# Designing a minibinder against a Uma2 family endonuclease

A methionine, its flexible, greasy side chain projecting from a helix, marked the site on this target, a Uma2 family endonuclease from a Myxococcales bacterium. The binder was a 63-residue helical miniprotein. Every structure and every effect on binding described here came from a computer model, and none was measured.

Target sequence: MPAEVAVHRLTSAQVLQMVETGGLDEDARIELLDGVLCDMSPQGPSHASITVALRVALNASFGAGFHVRDHSPIDAGPHSMPEPDLAVVRGTPRDYLTRYPAGPDIALVVEVSVTAQAYDRAKVGIYARAGVPEVWQLDVPARTLRVHTEPDTEAGEYGSIRVLRDDANARAGLAGSGVPIRSVLP

Starting binder sequence: MKEIIEFLEKVADEIKKVSKSLYKFLLKAIEKAKSLPENDENFKTYLSIGLQLYQIYEKIKKR

Here is the predicted structure of the unmutated complex.
């Protein structure tokens, strides 16, 4: 490895320019986090199954006026383009033909973890700085849901954190009928 | 700066063995960097992309 070239923080615009010129295959499983390209870990069948179940439940819970995106980038500012497992976004998919959803467009971001991962904490800070109003971290081994609300965009953290057990019904903000946590867990 | 491009070109064949997507991205970054003067802001950007792709390759290789 050559010494001494400081890795310059990349912008979302720079990464998108490479995508548009055919330099980045969408199947590369790469996301931009605070100016750094990161590979996304391979996901197994448990993660996939739980994510699909939760996507279905969130569609039912939020209903008209929202749609649920999976494994799709969001615009989290000039240095971050994360790909949450799920995002509940205002409006229809057609509203986003030319731009990714940003913090004001998003009602909820969900991350599903079948193992503990240190990088999840970093992504939560990115979502807070982007103004995402609520983040759910589903910890499948622990059978808990960590609910982050009250984003502090300056500090890059959430002002309120609640941990729900699998006997609870989780509701994002004031929307919907909620999701029984047990119903999406193995 | 030329040393970085030479390094990236050298490792490109190894990256191709692991991922065609990373390889294509790396080649594009090298091509873009070589088309620019070294004092161009985008020159540093494309080198940084190339080096970050190498870091991703190193991480995948260890799996």
């Amino acid at each position: 490895m050559p010494a001494e070239v400081a890795v310059h923080r990349l912008t979302s615009a720079q990464v998108l320019q490479m995508v548009e010129t055919g330099g980045l295959d969408e199947d590369a499983r790469i996301e931009l986090l605070d100016g750094v390209l990161c590979d996304m870990s391979p996901q197994g069948p448990s993660h996939a199954s739980i994510t699909v179940a939760l996507r279905v439940a969130l569609n039912a819970s939020f209903g008209a006026g929202f749609h649920v995106r999976d494994h799709s980038p969001i615009d989290a500012g000039p240095h971050s383009m994360p790909e949450p497992d799920l995002a509940v976004v205002r409006g229809t998919p057609r509203d986003y033909l030319t731009r990714y959803p940003a913090g004001p467009d998003i009602a909820l971001v969900v991350e599903v973890s079948v193992t503990a991962q240190a990088y999840d904490r970093a992504k939560v800070g990115i979502y807070a700085r982007a103004g995402v109003p609520e983040v759910w971290q589903l910890d499948v081994p622990a059978r808990t849901l960590r609910v982050h609300t009250e984003p502090d965009t300056e500090a890059g953290e959430y002002g309120s954190i609640r941990v729900l057990r699998d006997d609870a019904n989780a509701r994002a903000g004031l929307a919907g009928s909620g999701v029984p946590i047990r119903s999406v867990l193995p | 700066m030329k040393e970085i491009i030479e390094f990236l070109e050298k490792v490109a064949d190894e990256i191709k063995k692991v991922s065609k997507s990373l390889y294509k991205f790396l080649l594009k970054a090298i091509e873009k960097a070589k088309s620019l003067p070294e004092n161009d802001e985008n020159f540093k950007t494309y080198l940084s992309i190339g080096l970050q792709l190498y870091q991703i390759y190193e991480k995948i290789k260890k799996r």

That methionine was the target's Met18. Beside it, the target's Leu10, Ile30 and Leu37 formed a nonpolar patch, flanked by the acidic Asp25 and Asp39. The binder presented its second and third helices to this surface, while its first helix met the target's N-terminus. Each variant was made from the best design so far and compared with it.

## Around Met18 and the nonpolar patch

The first swap was K28R, in the binder's second helix, where Lys28 lay against target Met18, Thr21 and Gly23. Carrying K28R, the modelled complex appeared as stable as the starting one, and the swap was not kept. Arg28 held on to Met18 alone. Both side chains are long and positive, which may explain why the exchange mattered little.

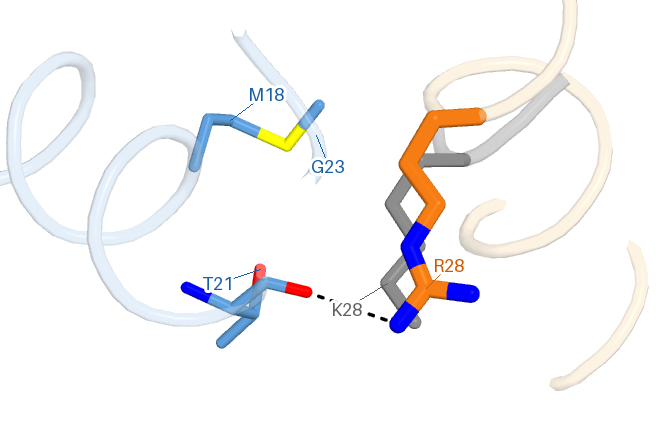
K28R beside target Met18, Thr21 and Gly23, with the old side chain in gray, the new one in orange and target residues in blue. Only one of the repeated predictions is pictured each time, with dashes for its possible hydrogen bonds; a bond that most other predictions lack is treated as absent in the text.

L53Y changed a third-helix leucine that only grazed target Ile30 and Leu37. The predicted interaction lost strength against the starting design, so Leu53 stayed. The model could not place this variant reliably. A larger, hydroxyl-bearing ring may have fitted poorly beside these aliphatic residues.

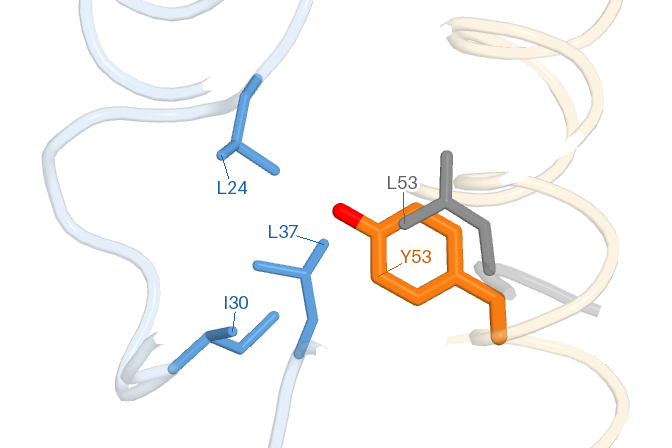
L53Y near target Leu24, Ile30 and Leu37.

The next variant paired P37M with L51I. Binder Pro37 sat in a loop without lasting target contact, while Leu51, in the third helix, rested on target Val5. Affinity was estimated to be close to that of the starting design, and neither swap was retained. Met37 also stayed clear of the target, Ile51 merely brushed target Val7, and binder Lys28 lost target Thr21. These contacts were apparently dispensable.

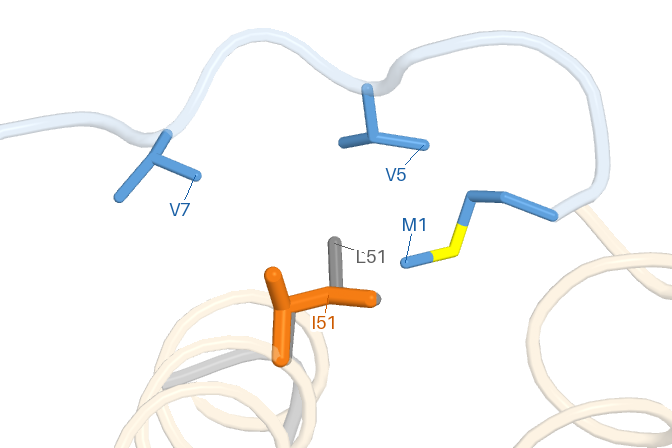
L51I with target Met1, Val5 and Val7.

Y46F removed the hydroxyl from a third-helix tyrosine that packed on target Met18. Think of it as a neutral swap for predicted binding; Tyr46 stayed. Phe46 still met Met18, but the binder shifted. Its Ser19 gained a hydrogen bond to target Asp39, Lys32 gained one to the backbone of target Thr21, and Ala29 reached Met18, while contacts with target Met1, Val5 and Ala28 disappeared. Gains and losses perhaps balanced.

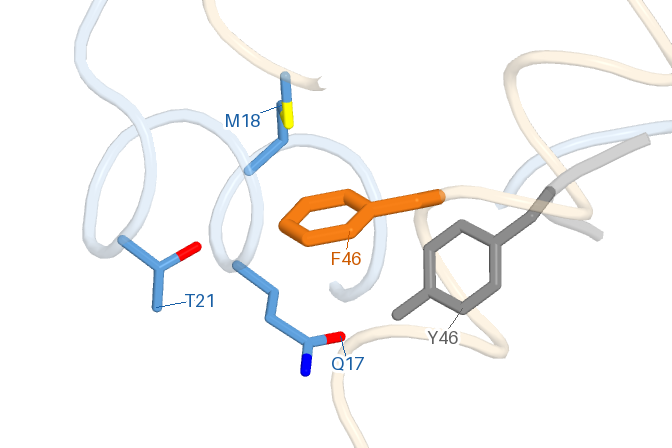
Y46F beside target Gln17, Met18 and Thr21.

## The Thr21 and Asp39 flanks

K28Y and I60R came together. Binder Lys28 touched target Met18, Thr21 and Gly23, and Ile60, late in the third helix, scarcely reached target Asp39. With both swaps, the binder was predicted to be a better one, and it became the best design so far.

Tyr28 kept the lysine's contacts and added a hydrogen bond to Thr21. Arg60 formed a salt bridge with Asp39 and hydrogen bonds to the backbone of target Ala28 and Arg29. An aromatic ring packs well against methionine, and arginine's guanidinium group can serve several acceptors at once. Either swap, or both, could have supplied the gain.

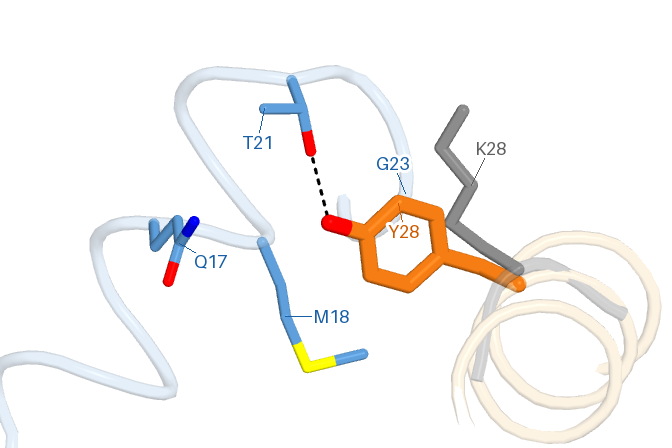
K28Y among target Gln17, Met18, Thr21 and Gly23.

The following variant combined I56V and R60M. Ile56, in the binder's third helix, packed on target Ile30, Leu37 and Asp39, next to Arg60 and its polar network. The pair was classed as lowering predicted affinity and was dropped. No dependable binding pose emerged. Valine shortens the reach toward the patch, and methionine cannot form a salt bridge, but the two effects could not be separated.

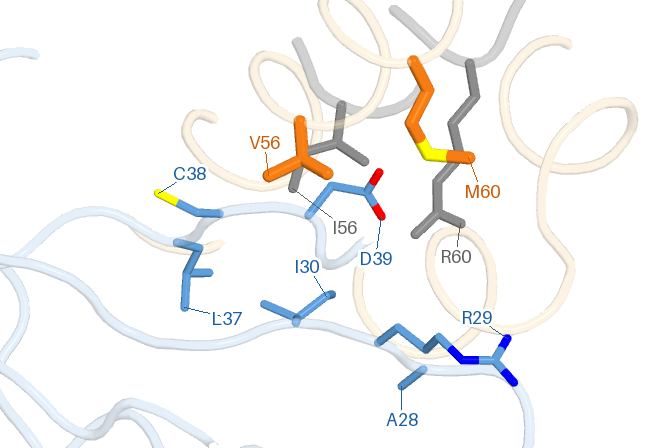
I56V and R60M with target Ala28, Arg29, Ile30, Leu37, Cys38 and Asp39.

## The N-terminus, Leu10 and the rim

I4V was tested with Y46R. In the best design so far, first-helix Ile4 lightly touched target Val5, and binder Tyr46 had no persistent contact. Carrying both swaps, the modelled complex appeared less stable, and they were discarded. Val4 packed on target Pro2 and Val5, Arg46 skimmed target Met18, and binder Leu51 gained target Met1. These contacts did not explain the decline.

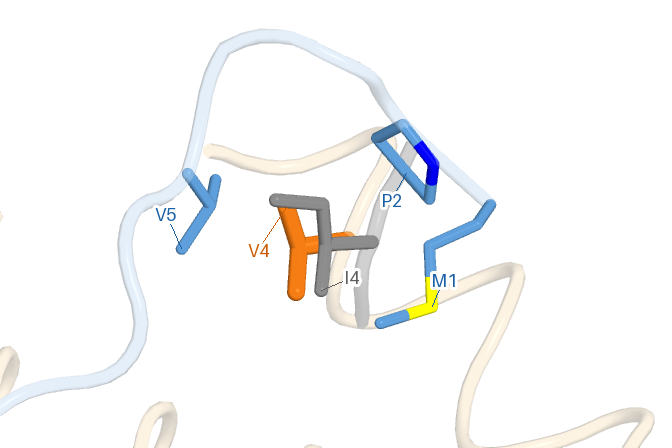
I4V beside target Met1, Pro2 and Val5.

I49R and R63K were introduced together. Ile49, in the binder's third helix, nestled against target Leu10, Met18 and Leu37, while the terminal Arg63 made a salt bridge with target Asp39. The predicted interaction lost a great deal of strength, and neither swap was kept. The binder's placement became uncertain. Pushing a charge into a nonpolar patch seemed the likelier cause, since lysine preserves the charge at position 63, though neither swap was tested alone.

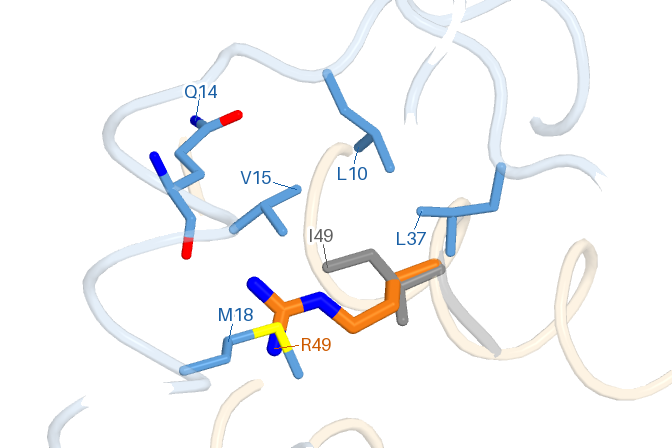
I49R, laid onto the earlier design's pose, with target Leu10, Gln14, Val15, Met18 and Leu37.

K24R altered a second-helix lysine that formed a salt bridge with target Asp25. The variant's affinity was estimated to be close to that of the best design so far, so Lys24 remained. Arg24 made only glancing contact with target Gly22, Gly23 and Asp25. That particular salt bridge probably contributed little.

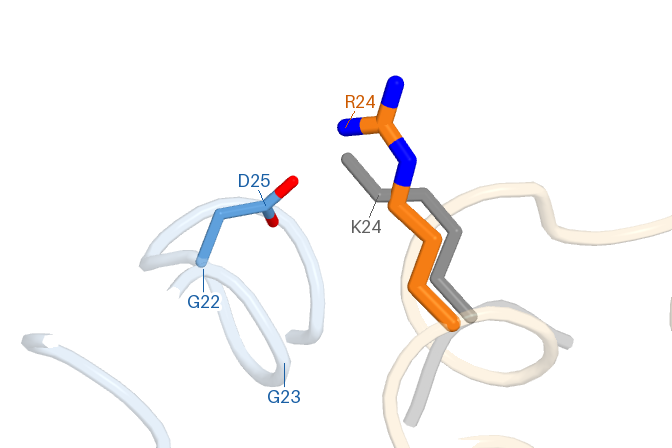
K24R near target Gly22, Gly23 and Asp25.

K44A trimmed a third-helix lysine that just reached target His8. This counted as a neutral swap for computed binding and was not adopted. Ala44 had no lasting target contact, suggesting that the position lay outside the working part of the interface.

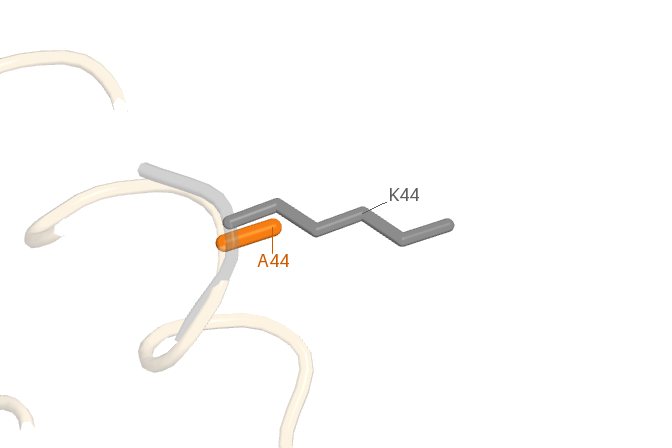
K44A, with no target residue close enough to be drawn.

## Between Asp25 and Leu37

S21H was paired with I49L. Ser21, in the binder's second helix, hydrogen-bonded to target Asp25 and packed on target Asp27 and Ala28; binder Ile49 touched target Leu10, Met18 and Leu37. With these swaps, the model pointed to a poorer binder, and both were set aside. It gave no trustworthy pose. Histidine may have crowded the serine's space, or leucine's different branching may have suited the patch less well.

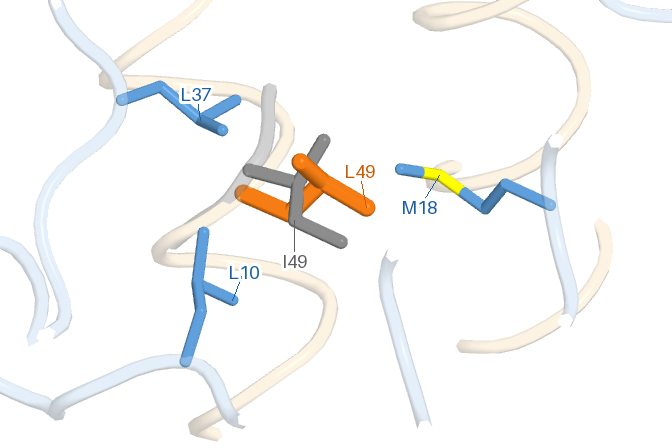
I49L against target Leu10, Met18 and Leu37.

I49V alone shortened the same binder isoleucine, on target Leu10, Met18 and Leu37, by one carbon. The variant was classed as strongly enhancing predicted affinity and became the best design so far. Val49 touched the same target residues, so the list of partners did not explain the gain. One inference is that space was tight, and a smaller nonpolar side chain let the helix seat better. That would also fit the results with leucine and arginine, although each came with another swap.

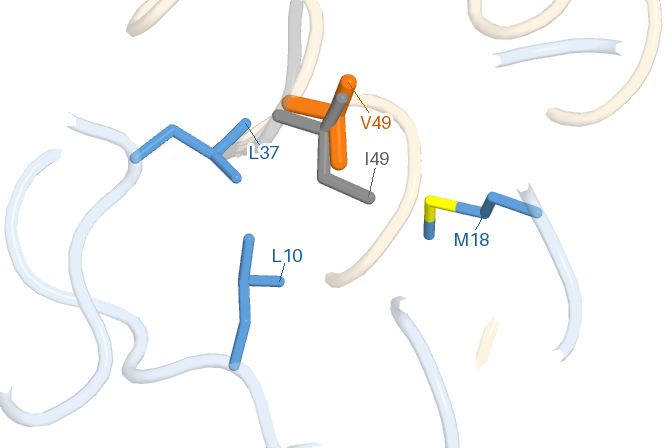
I49V against target Leu10, Met18 and Leu37.

Next came Y28N with R60D. Binder Tyr28 covered target Met18, Thr21 and Gly23 and hydrogen-bonded to Thr21, while Arg60 engaged target Asp39 and the backbone of target Ala28 and Arg29. Carrying these swaps, the modelled complex appeared far less stable, and they were abandoned. No clear pose was found. Asparagine offers little packing surface, and aspartate would face the like charge of Asp39; either could have contributed.

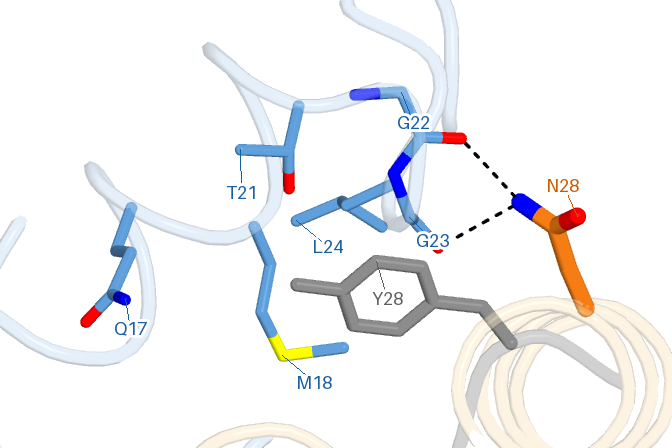
Y28N with target Gln17, Met18, Thr21, Gly22, Gly23 and Leu24.

F25M replaced a second-helix phenylalanine that spanned target Met18, Gly23, Leu24, Ile30 and Leu37. The predicted interaction weakened sharply, so Phe25 stayed. Met25 touched target Leu24, Ala28 and Ile30 but let go of Met18, Gly23 and Leu37. Binder Ser21 also lost its packing on target Asp27 and Ala28, and Lys24 lost its salt bridge to target Asp25. The broad, rigid ring apparently filled the patch and steadied its neighbours in a way a flexible chain could not.

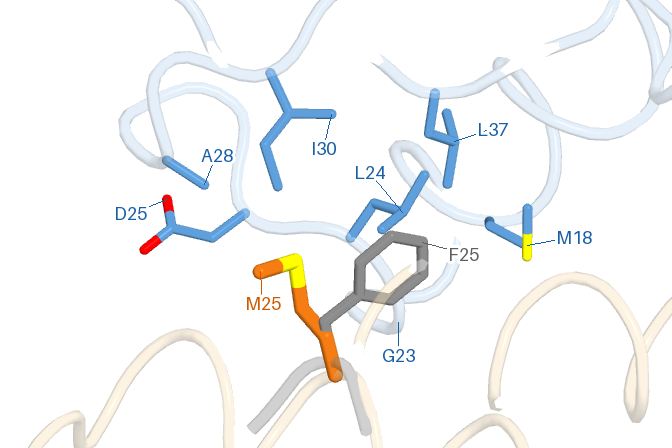
F25M among target Met18, Gly23, Leu24, Asp25, Ala28, Ile30 and Leu37.

## The Leu37 strand and its surroundings

K20P was combined with Q52M. Lys20, in the binder's second helix, had no steady partner on the target. Gln52, in the third, packed on target Leu37 and hydrogen-bonded to its backbone. Affinity was estimated to be higher, making this variant the best design so far.

Pro20 remained away from the target. Met52 gave up the hydrogen bond but packed on target Val7, Leu10, Val36 and Leu37, while binder Ser48 gained target Val7 and Ile56 gained target Cys38. Methionine plausibly suited these nonpolar surroundings better than an amide did, though proline may have helped by stiffening the start of its helix.

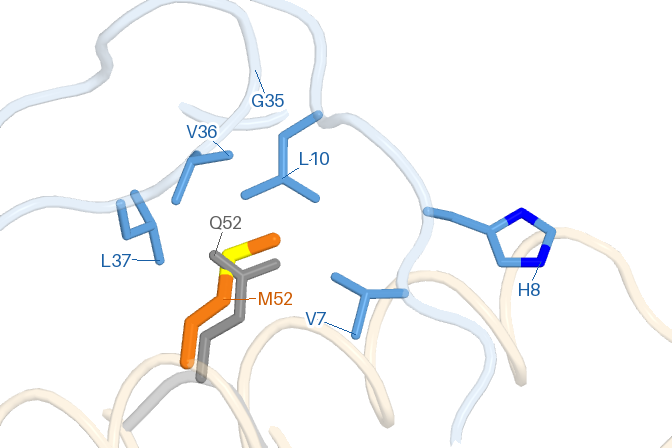
Q52M with target Val7, His8, Leu10, Gly35, Val36 and Leu37.

Y28I was tested with R60K. Binder Tyr28 lay on target Met18 and Gly23 and hydrogen-bonded to target Thr21; Arg60 still held target Asp39 and the backbone of target Ala28 and Arg29. Think of this pair as a large downgrade to predicted binding; it was not kept. The model could not settle on a pose. Isoleucine lacks both ring and hydroxyl, while lysine keeps the charge but not arginine's spread of hydrogen-bond donors. Which mattered more stayed unresolved.

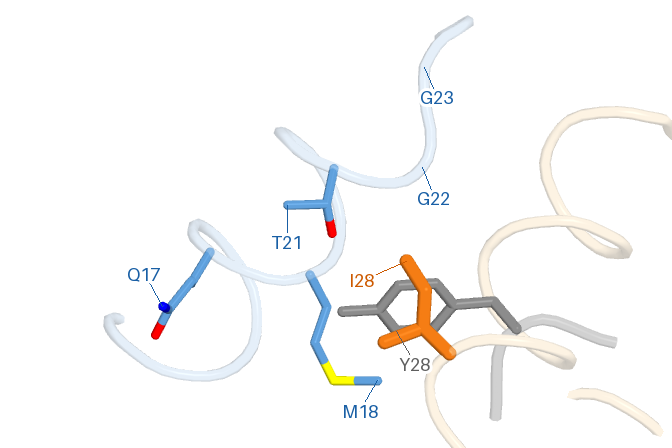
Y28I beside target Gln17, Met18, Thr21, Gly22 and Gly23.

## The whole interface

The best design overall carried K20P, K28Y, I49V, Q52M and I60R. It was predicted to bind far better than the starting design, with a confidently modelled interface.

Final binder sequence: MKEIIEFLEKVADEIKKVSPSLYKFLLYAIEKAKSLPENDENFKTYLSVGLMLYQIYEKRKKR

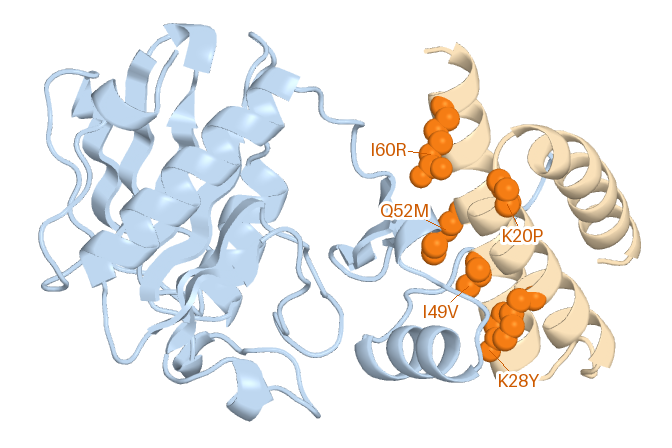
The whole final complex, with the target in pale blue, the binder in pale orange and side chains that differ from the start as orange spheres.

The predictions favored a closely fitted nonpolar core on the target's Leu10, Met18, Ile30 and Leu37. The clearest preferences were an aromatic ring at binder position 25 and a small, branched valine at 49. Methionine at 52 and isoleucine at 56 extended that core along the target's Leu37 strand. On the flanks, the model favored tyrosine at 28, against target Met18 and Thr21, and arginine at 60, facing target Asp39 and nearby backbone. Support for these last four positions came only from paired swaps.

Binder positions 24, 37, 44 and 51 tolerated the changes tried. The predictions argued against losing the ring at 25, placing tyrosine at 53, or replacing Tyr28 and Arg60 together and, less certainly, against extra bulk at 21 and bulk or charge at 49.